Target, UPF0122 protein IAB59_05715: MEELVYYTILYDIYGSLLTEKQKDYFEEYYFKNLSLSELANKYNISRNAIHKQIKETIKRLENYEDNLHLAKKNEMLENIITNISDEELKRKLQEVISL

Starting minibinder: SPRRSSEPLSEEEREAVRAHIEELFRYTIDASRSRGDPEIVRELKAIRAAFRAGSAKVQAELDAVERVIAPSLKKKIKRIKRLVKVLQQ

The predicted pose of the binder on its target:
């Protein structure tokens, strides 16, 4: 899986557990496509400091996944659900994934 | 982990985002079909076609379907909207 896509999946699951500053840095960099230089200017810190903050945010998201496995579990369930023919069971399982 | 320095997505990253958007559409269409929501299935297929065509209307159409789709699928729509915005530099 492409690294960018993977980090956005982790953020969708665990992003609410980040600090407000970490959420801002992640969203502006990955979703609003601000450069490290633009972020550095916005927050009045060095480009290296912004890059370090983003890397630490990614590490935190990965640590949540390494301990909780919610992204992996959802992937496995979605693959299993695709092969289910019982539509009512499929619907119930899709509701569990959406929690 | 390594990160691109300061610029727009590479062509490889853009293709990966497009492929993931397609996967989200496929899952959401299949789930809507399983729920017996044929009008939602039609709308999602039309939006997917508009996305493939590069239509400027995709975000508005995603907003509209988000308001009426089953609550359990709204997160999938939100993810599609976010990723489409990433492509629309």
């Amino acid at each position: 899986m492409e690294e960018l896509v993977y980090y956005t999946i982790l953020y969708d699951i665990y992003g609410s557990l980040l600090t407000e500053k970490q959420k801002d840095y992640f969203e502006e960099y990955y979703f609003k496509n601000l450069s490290l230089s633009e972020l550095a200017n916005k927050y009045n810190i060095s480009r290296n400091a912004i890059h370090k903050q983003i890397k630490e945010t990614i590490k935190r998201l990965e640590n949540y996944e390494d301990n909780l496995h919610l992204a992996k579990k959802n992937e496995m369930l979605e693959n299993i659900i695709t092969n289910i023919s019982d539509e009512e069971l499929k619907r119930k399982l899709q509701e569990v994934i959406s929690l | 982990s390594p990160r691109r320095s300061s610029e727009p997505l590479s062509e490889e990253e853009r293709e990966a985002v497009r492929a993931h958007i397609e996967e989200l559409f496929r899952y959401t269409i299949d789930a809507s079909r399983s729920r017996g929501d044929p009008e939602i299935v039609r709308e999602l297929k039309a939006i997917r076609a508009a996305f493939r065509a590069g239509s400027a209307k995709v975000q508005a159409e995603l907003d509209a379907v988000e308001r009426v789709i089953a609550p359990s699928l709204k997160k999938k729509i939100k993810r599609i909207k976010r990723l489409v915005k990433v492509l629309q530099q």

Each effect reported here rests on a computed assessment of a predicted complex, so neither structures nor outcomes were measured.

## Variant 1

The binder replacements R3→P, S5→G and E13→Q were together predicted to be beneficial. In the binder's N-terminal loop, R3 had packed against target Y29 and Y30, whereas P3 made a backbone hydrogen bond to Y29; G5 retained the one made by S5. In helix 1, Q13 still lay against target E2 but without glutamate's like charge, which plausibly relieved repulsion. Credit could not be divided among the three, and all were carried forward in the current lead.

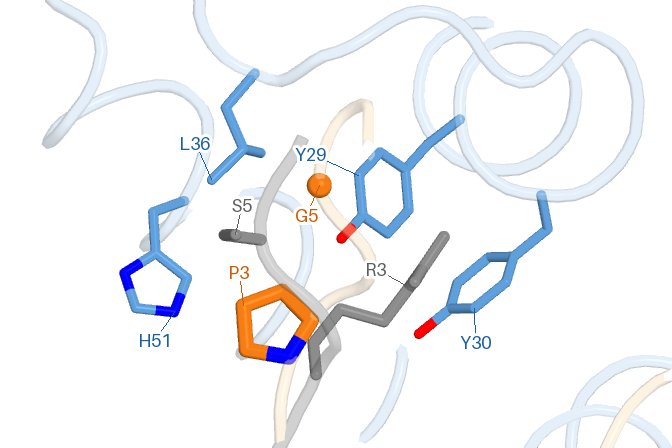
Binder R3→P and S5→G near target Y29 and Y30, with old side chains gray, new ones orange and target residues blue. Here and below, any dashes link polar atoms that lie close in one sampled model; the text counts only contacts that most of the models share.

## Variant 2

Combining S6→Q, L9→S and H20→F had a strongly negative predicted effect. In the current lead, loop residues S6 and L9 rested on target S35 and grazed target L4, respectively, while H20 in helix 1 packed against target V5 and I9. The variant could not be placed reliably on the target, leaving the responsible replacement unidentified.

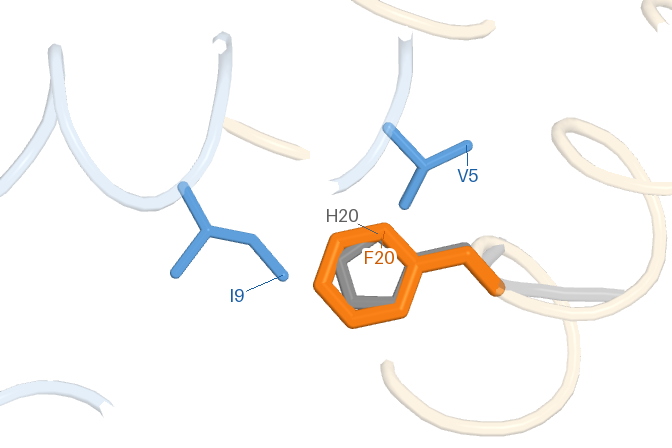
H20→F beside target V5 and I9, with the variant laid onto the earlier design's pose.

## Variant 3

R82→V was predicted to be highly deleterious. From helix 4, the arginine had formed a salt bridge with target D12 and packed against target F31. No dependable pose emerged with valine, which probably lacked both the charge and the reach for this site.

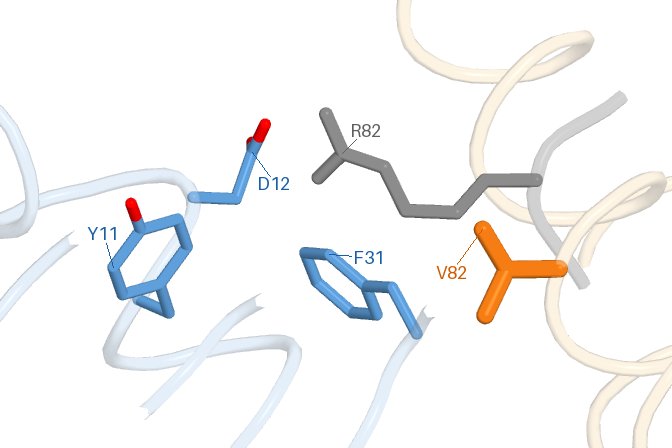
R82→V with target Y11, D12 and F31.

## Variant 4

The R79→V variant underperformed the current lead in silico by a wide margin. Binder R79, about a turn from R82, had also formed a salt bridge with target D12, while hydrogen-bonding to T8 and lying against T8, I9 and D12. The modelled complex again became uncertain, suggesting that this acidic site favored having both arginines.

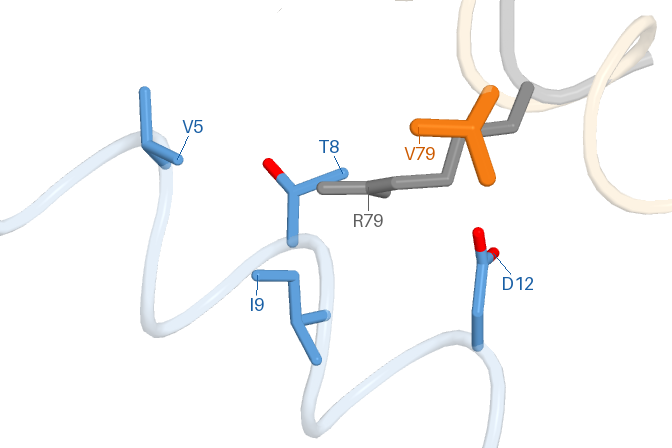
R79→V with target V5, T8, I9 and D12.

## Variant 5

For Q13→R with A16→S, the predicted effect was negative. Both original helix 1 residues had packed against target E2. R13 formed no salt bridge with that glutamate and only brushed target L4, while S16 made marginal contact with target E2 and V5. Looser packing may explain the decline, although neither replacement was tested alone.

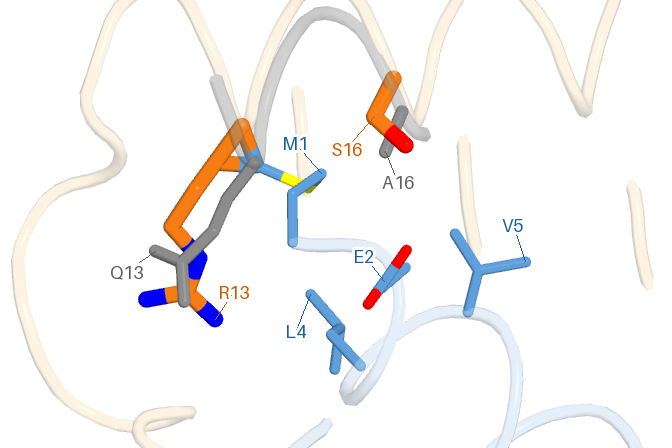
Q13→R and A16→S near target E2, L4 and V5.

## Variant 6

V86→S was predicted to be neutral. Serine preserved this helix 4 position's contact with target F31 and added a backbone hydrogen bond to target N33, and binder R4 gained hydrogen bonds as well. The extra contacts brought no evident advantage, and the current lead kept valine.

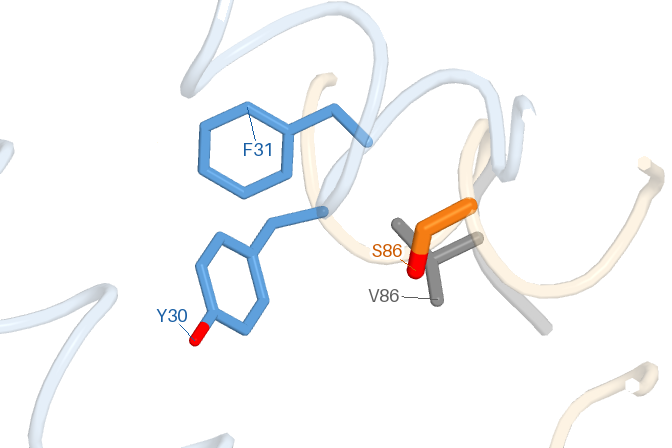
V86→S beside target Y30 and F31.

## Variant 7

With S6→G, the design outperformed the current lead in silico and replaced it. The loop serine had leaned on target S35; glycine instead hydrogen-bonded to target N33, including a backbone-to-backbone bond. Its conformational freedom may have let the main chain fit more closely. Binder R79 lost its hydrogen bonds to target T8, suggesting that these were dispensable.

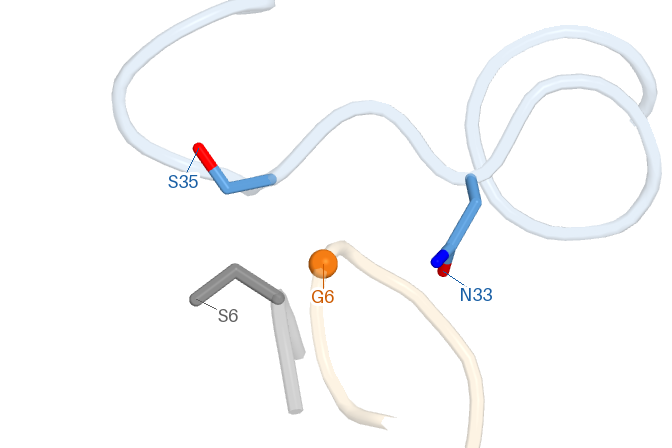
S6→G with target N33 and S35.

## Variant 8

The predicted effect of Y27→Q was positive, and the replacement was retained. Tyrosine and glutamine both packed against target E78 from helix 1, so the direct contact did not explain the gain. Elsewhere, binder R26 acquired a salt bridge to E78 and binder S34 met target R91, perhaps because the smaller side chain let the helix settle differently.

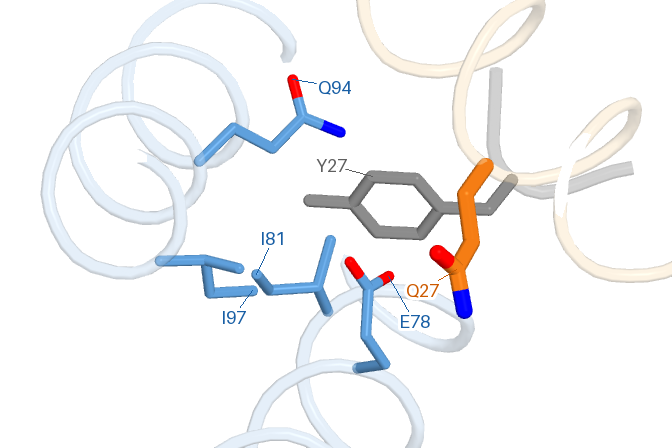
Y27→Q with target E78, I81, Q94 and I97.

## Variant 9

Together, Q13→G, A16→V and R79→P were predicted to be deleterious. G13 lost glutamine's hydrogen bond and packing with target E2, and V16 only skimmed that residue, against which alanine had packed. P79 gave up the salt bridge to target D12. Glycine and proline also tend to destabilize helices, but the individual contributions remained unresolved.

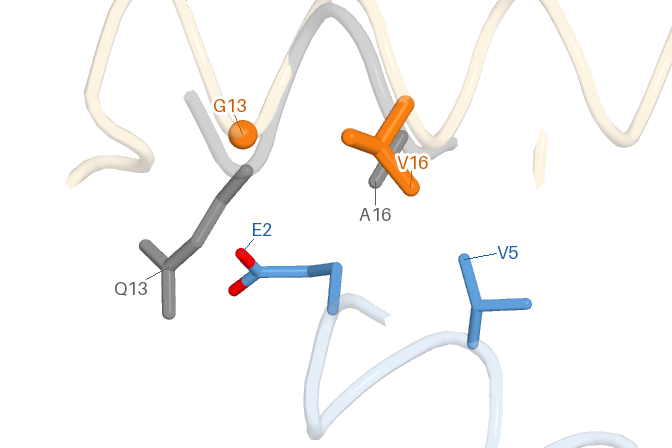
Q13→G and A16→V near target E2 and V5.

## Variant 10

The R4→K variant underperformed in silico. In the current lead, this loop arginine made only glancing contact with target Y29, Y30 and N33; lysine grazed just Y29 and N33. The salt bridge between binder R26 and target E78 also disappeared. The light local contacts offered little explanation, but positive charge alone appeared insufficient at position 4.

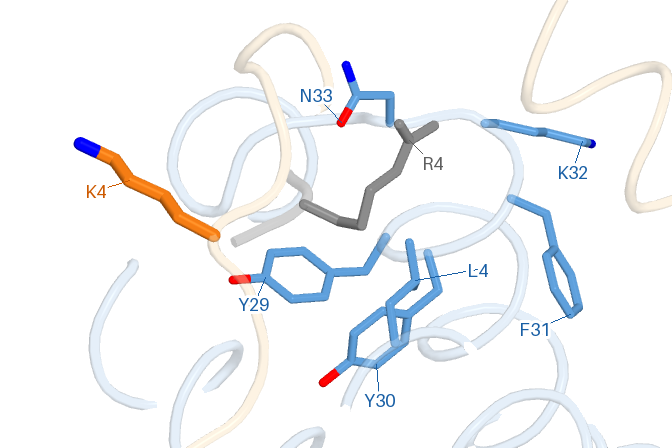
R4→K with target L4, Y29, Y30 and N33.

## Variant 11

P2→Y and S72→Y were jointly predicted to be beneficial, and both entered the current lead. In the loop, Y2 kept proline's contacts with target Y7 and Y30 and extended to Y29, K55 and I58. In helix 4, Y72 packed against target E95 and S98, where serine had scarcely reached S98. The aromatic rings probably covered more target surface, although either could have supplied most of the benefit.

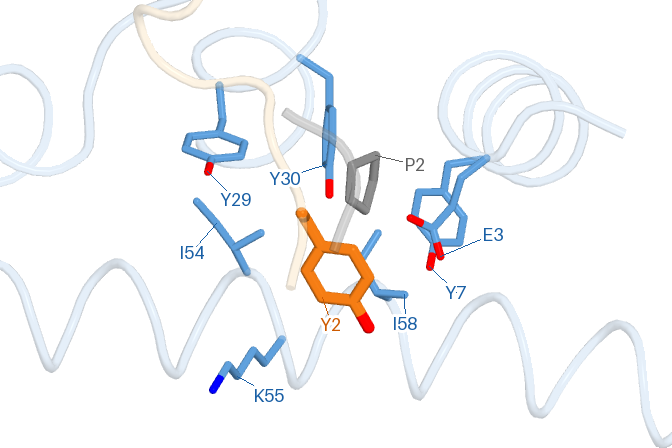
P2→Y among target Y7, Y29, Y30, K55 and I58.

## Variant 12

R4→F had a negative predicted effect. In the updated lead, R4 packed against target L4, Y29, Y30 and N33 and hydrogen-bonded to the Y30 backbone. Phenylalanine made only faint contact with Y29 and N33. Its ring cannot donate that hydrogen bond and apparently fitted less well, despite the aromatic surroundings.

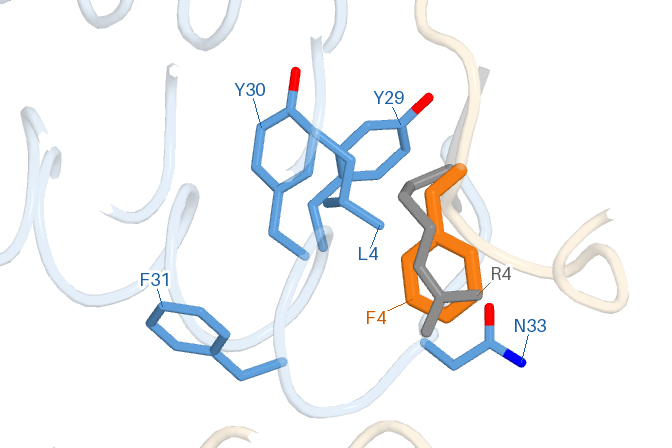
R4→F with target L4, Y29, Y30 and N33.

## Variant 13

On its own, H20→L was predicted to be severely deleterious. Histidine had rested against target V5 and I9, whereas the leucine variant had no reliably modelled binding mode. Those hydrophobic neighbors would seem to suit leucine, so the contacts did not explain the result. Histidine's shape or polarity may have mattered, consistent with the outcome of variant 2, which included phenylalanine here.

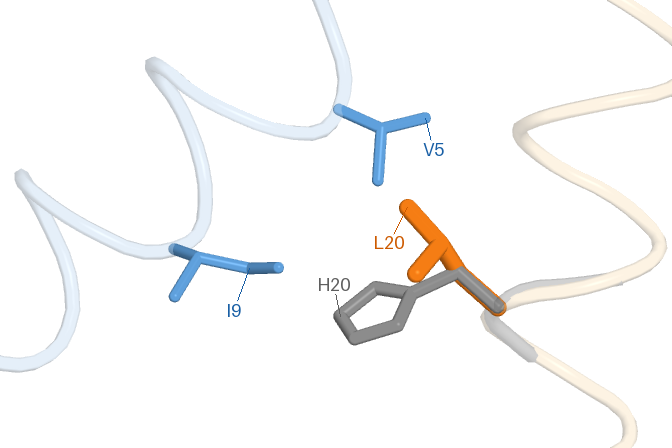
H20→L beside target V5 and I9, with the variant superimposed on the earlier design's pose.

## Variant 14

The pairing of R4→H and D30→P greatly underperformed the current lead in silico. Histidine reduced arginine's extensive loop contacts to a light touch on target Y29 and N33. In helix 1, D30 had formed a salt bridge with target K90 and a hydrogen bond with target Q94, but proline made no persistent contact. Binder S34 also lost its contacts with those residues, possibly because proline distorted the helix.

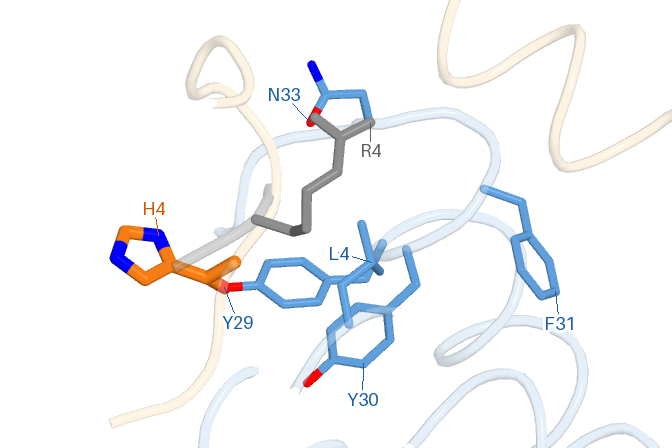
R4→H with target L4, Y29, Y30 and N33.

## Variant 15

A large negative effect was predicted for E7→R, D30→L and R79→M in combination. Loop position 7 kept its backbone hydrogen bond to target N33. L30 lay against target Q94, and M79 against target T8, D12 and F31, but their predecessors' salt bridges to K90 and D12 were gone. Although binder K76 now paired with D12, binder E23 sat near the like-charged target E78, and helix 1 lost several packing contacts. Nonpolar contact seemed a poor substitute for the original charge pairs.

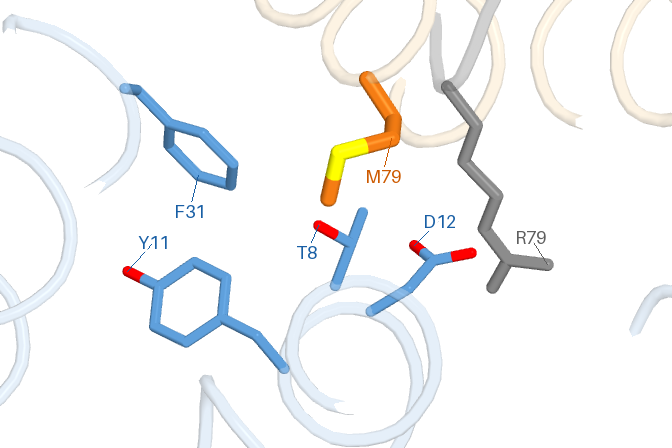
R79→M with target T8, Y11, D12 and F31.

## Variant 16

S34→F was predicted to be deleterious. Phenylalanine maintained packing from helix 1 against target K90 and R91 but lacked serine's hydrogen bond to target Q94. Binder D30 also lost its bonds to K90 and Q94, perhaps through crowding by the ring. A new salt bridge between binder R35 and target E95 apparently did not compensate.

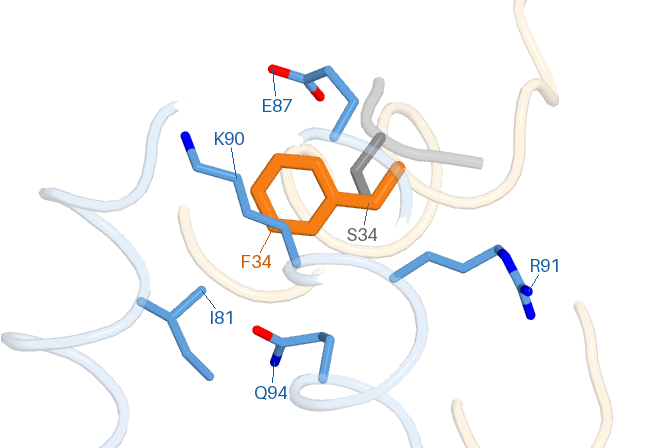
S34→F with target E87, K90, R91 and Q94.

## Overall lead and target preferences

Variant 11 was the best design, far outperforming the starting sequence in silico with a confidently predicted interface. It carried P2→Y, R3→P, S5→G, S6→G, E13→Q, Y27→Q and S72→Y.

Final sequence: SYPRGGEPLSEEQREAVRAHIEELFRQTIDASRSRGDPEIVRELKAIRAAFRAGSAKVQAELDAVERVIAPYLKKKIKRIKRLVKVLQQ

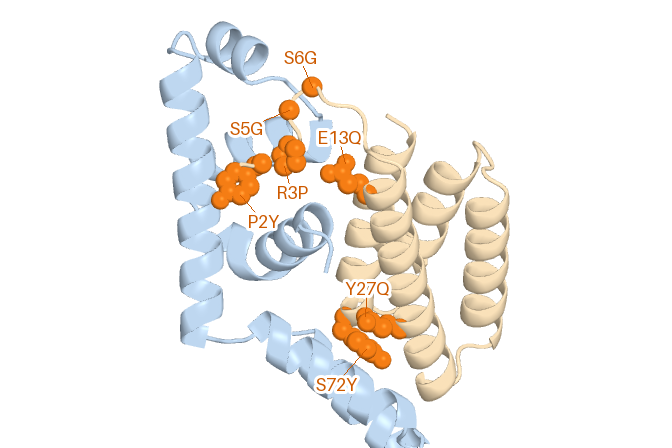
The final complex, with the target pale blue, the binder pale orange and side chains that differ from the start as orange spheres.

The predictions favored an interface carried by three binder segments. In the N-terminal loop, they preferred arginine at position 4 against target Y29 and Y30, and glycine at 6 for backbone bonding to target N33. Tyrosine at 2, among the target's tyrosines, was favored jointly with tyrosine at 72, as were P3 and G5 jointly with Q13. In helix 1, the preferred pattern was uncharged Q13 and small A16 beside target E2, H20 on target V5 and I9, Q27 at target E78, and acidic D30 with small, polar S34 facing target K90 and Q94. In helix 4, it was arginines at 79 and 82 converging on target D12, while position 86 accepted valine or serine.

The predictions disfavored lysine or aromatic residues at binder position 4, purely hydrophobic substitutes for H20, a bulky ring at 34, and variants that exchanged the salt-bridging residues at 30, 79 or 82 for nonpolar side chains or proline.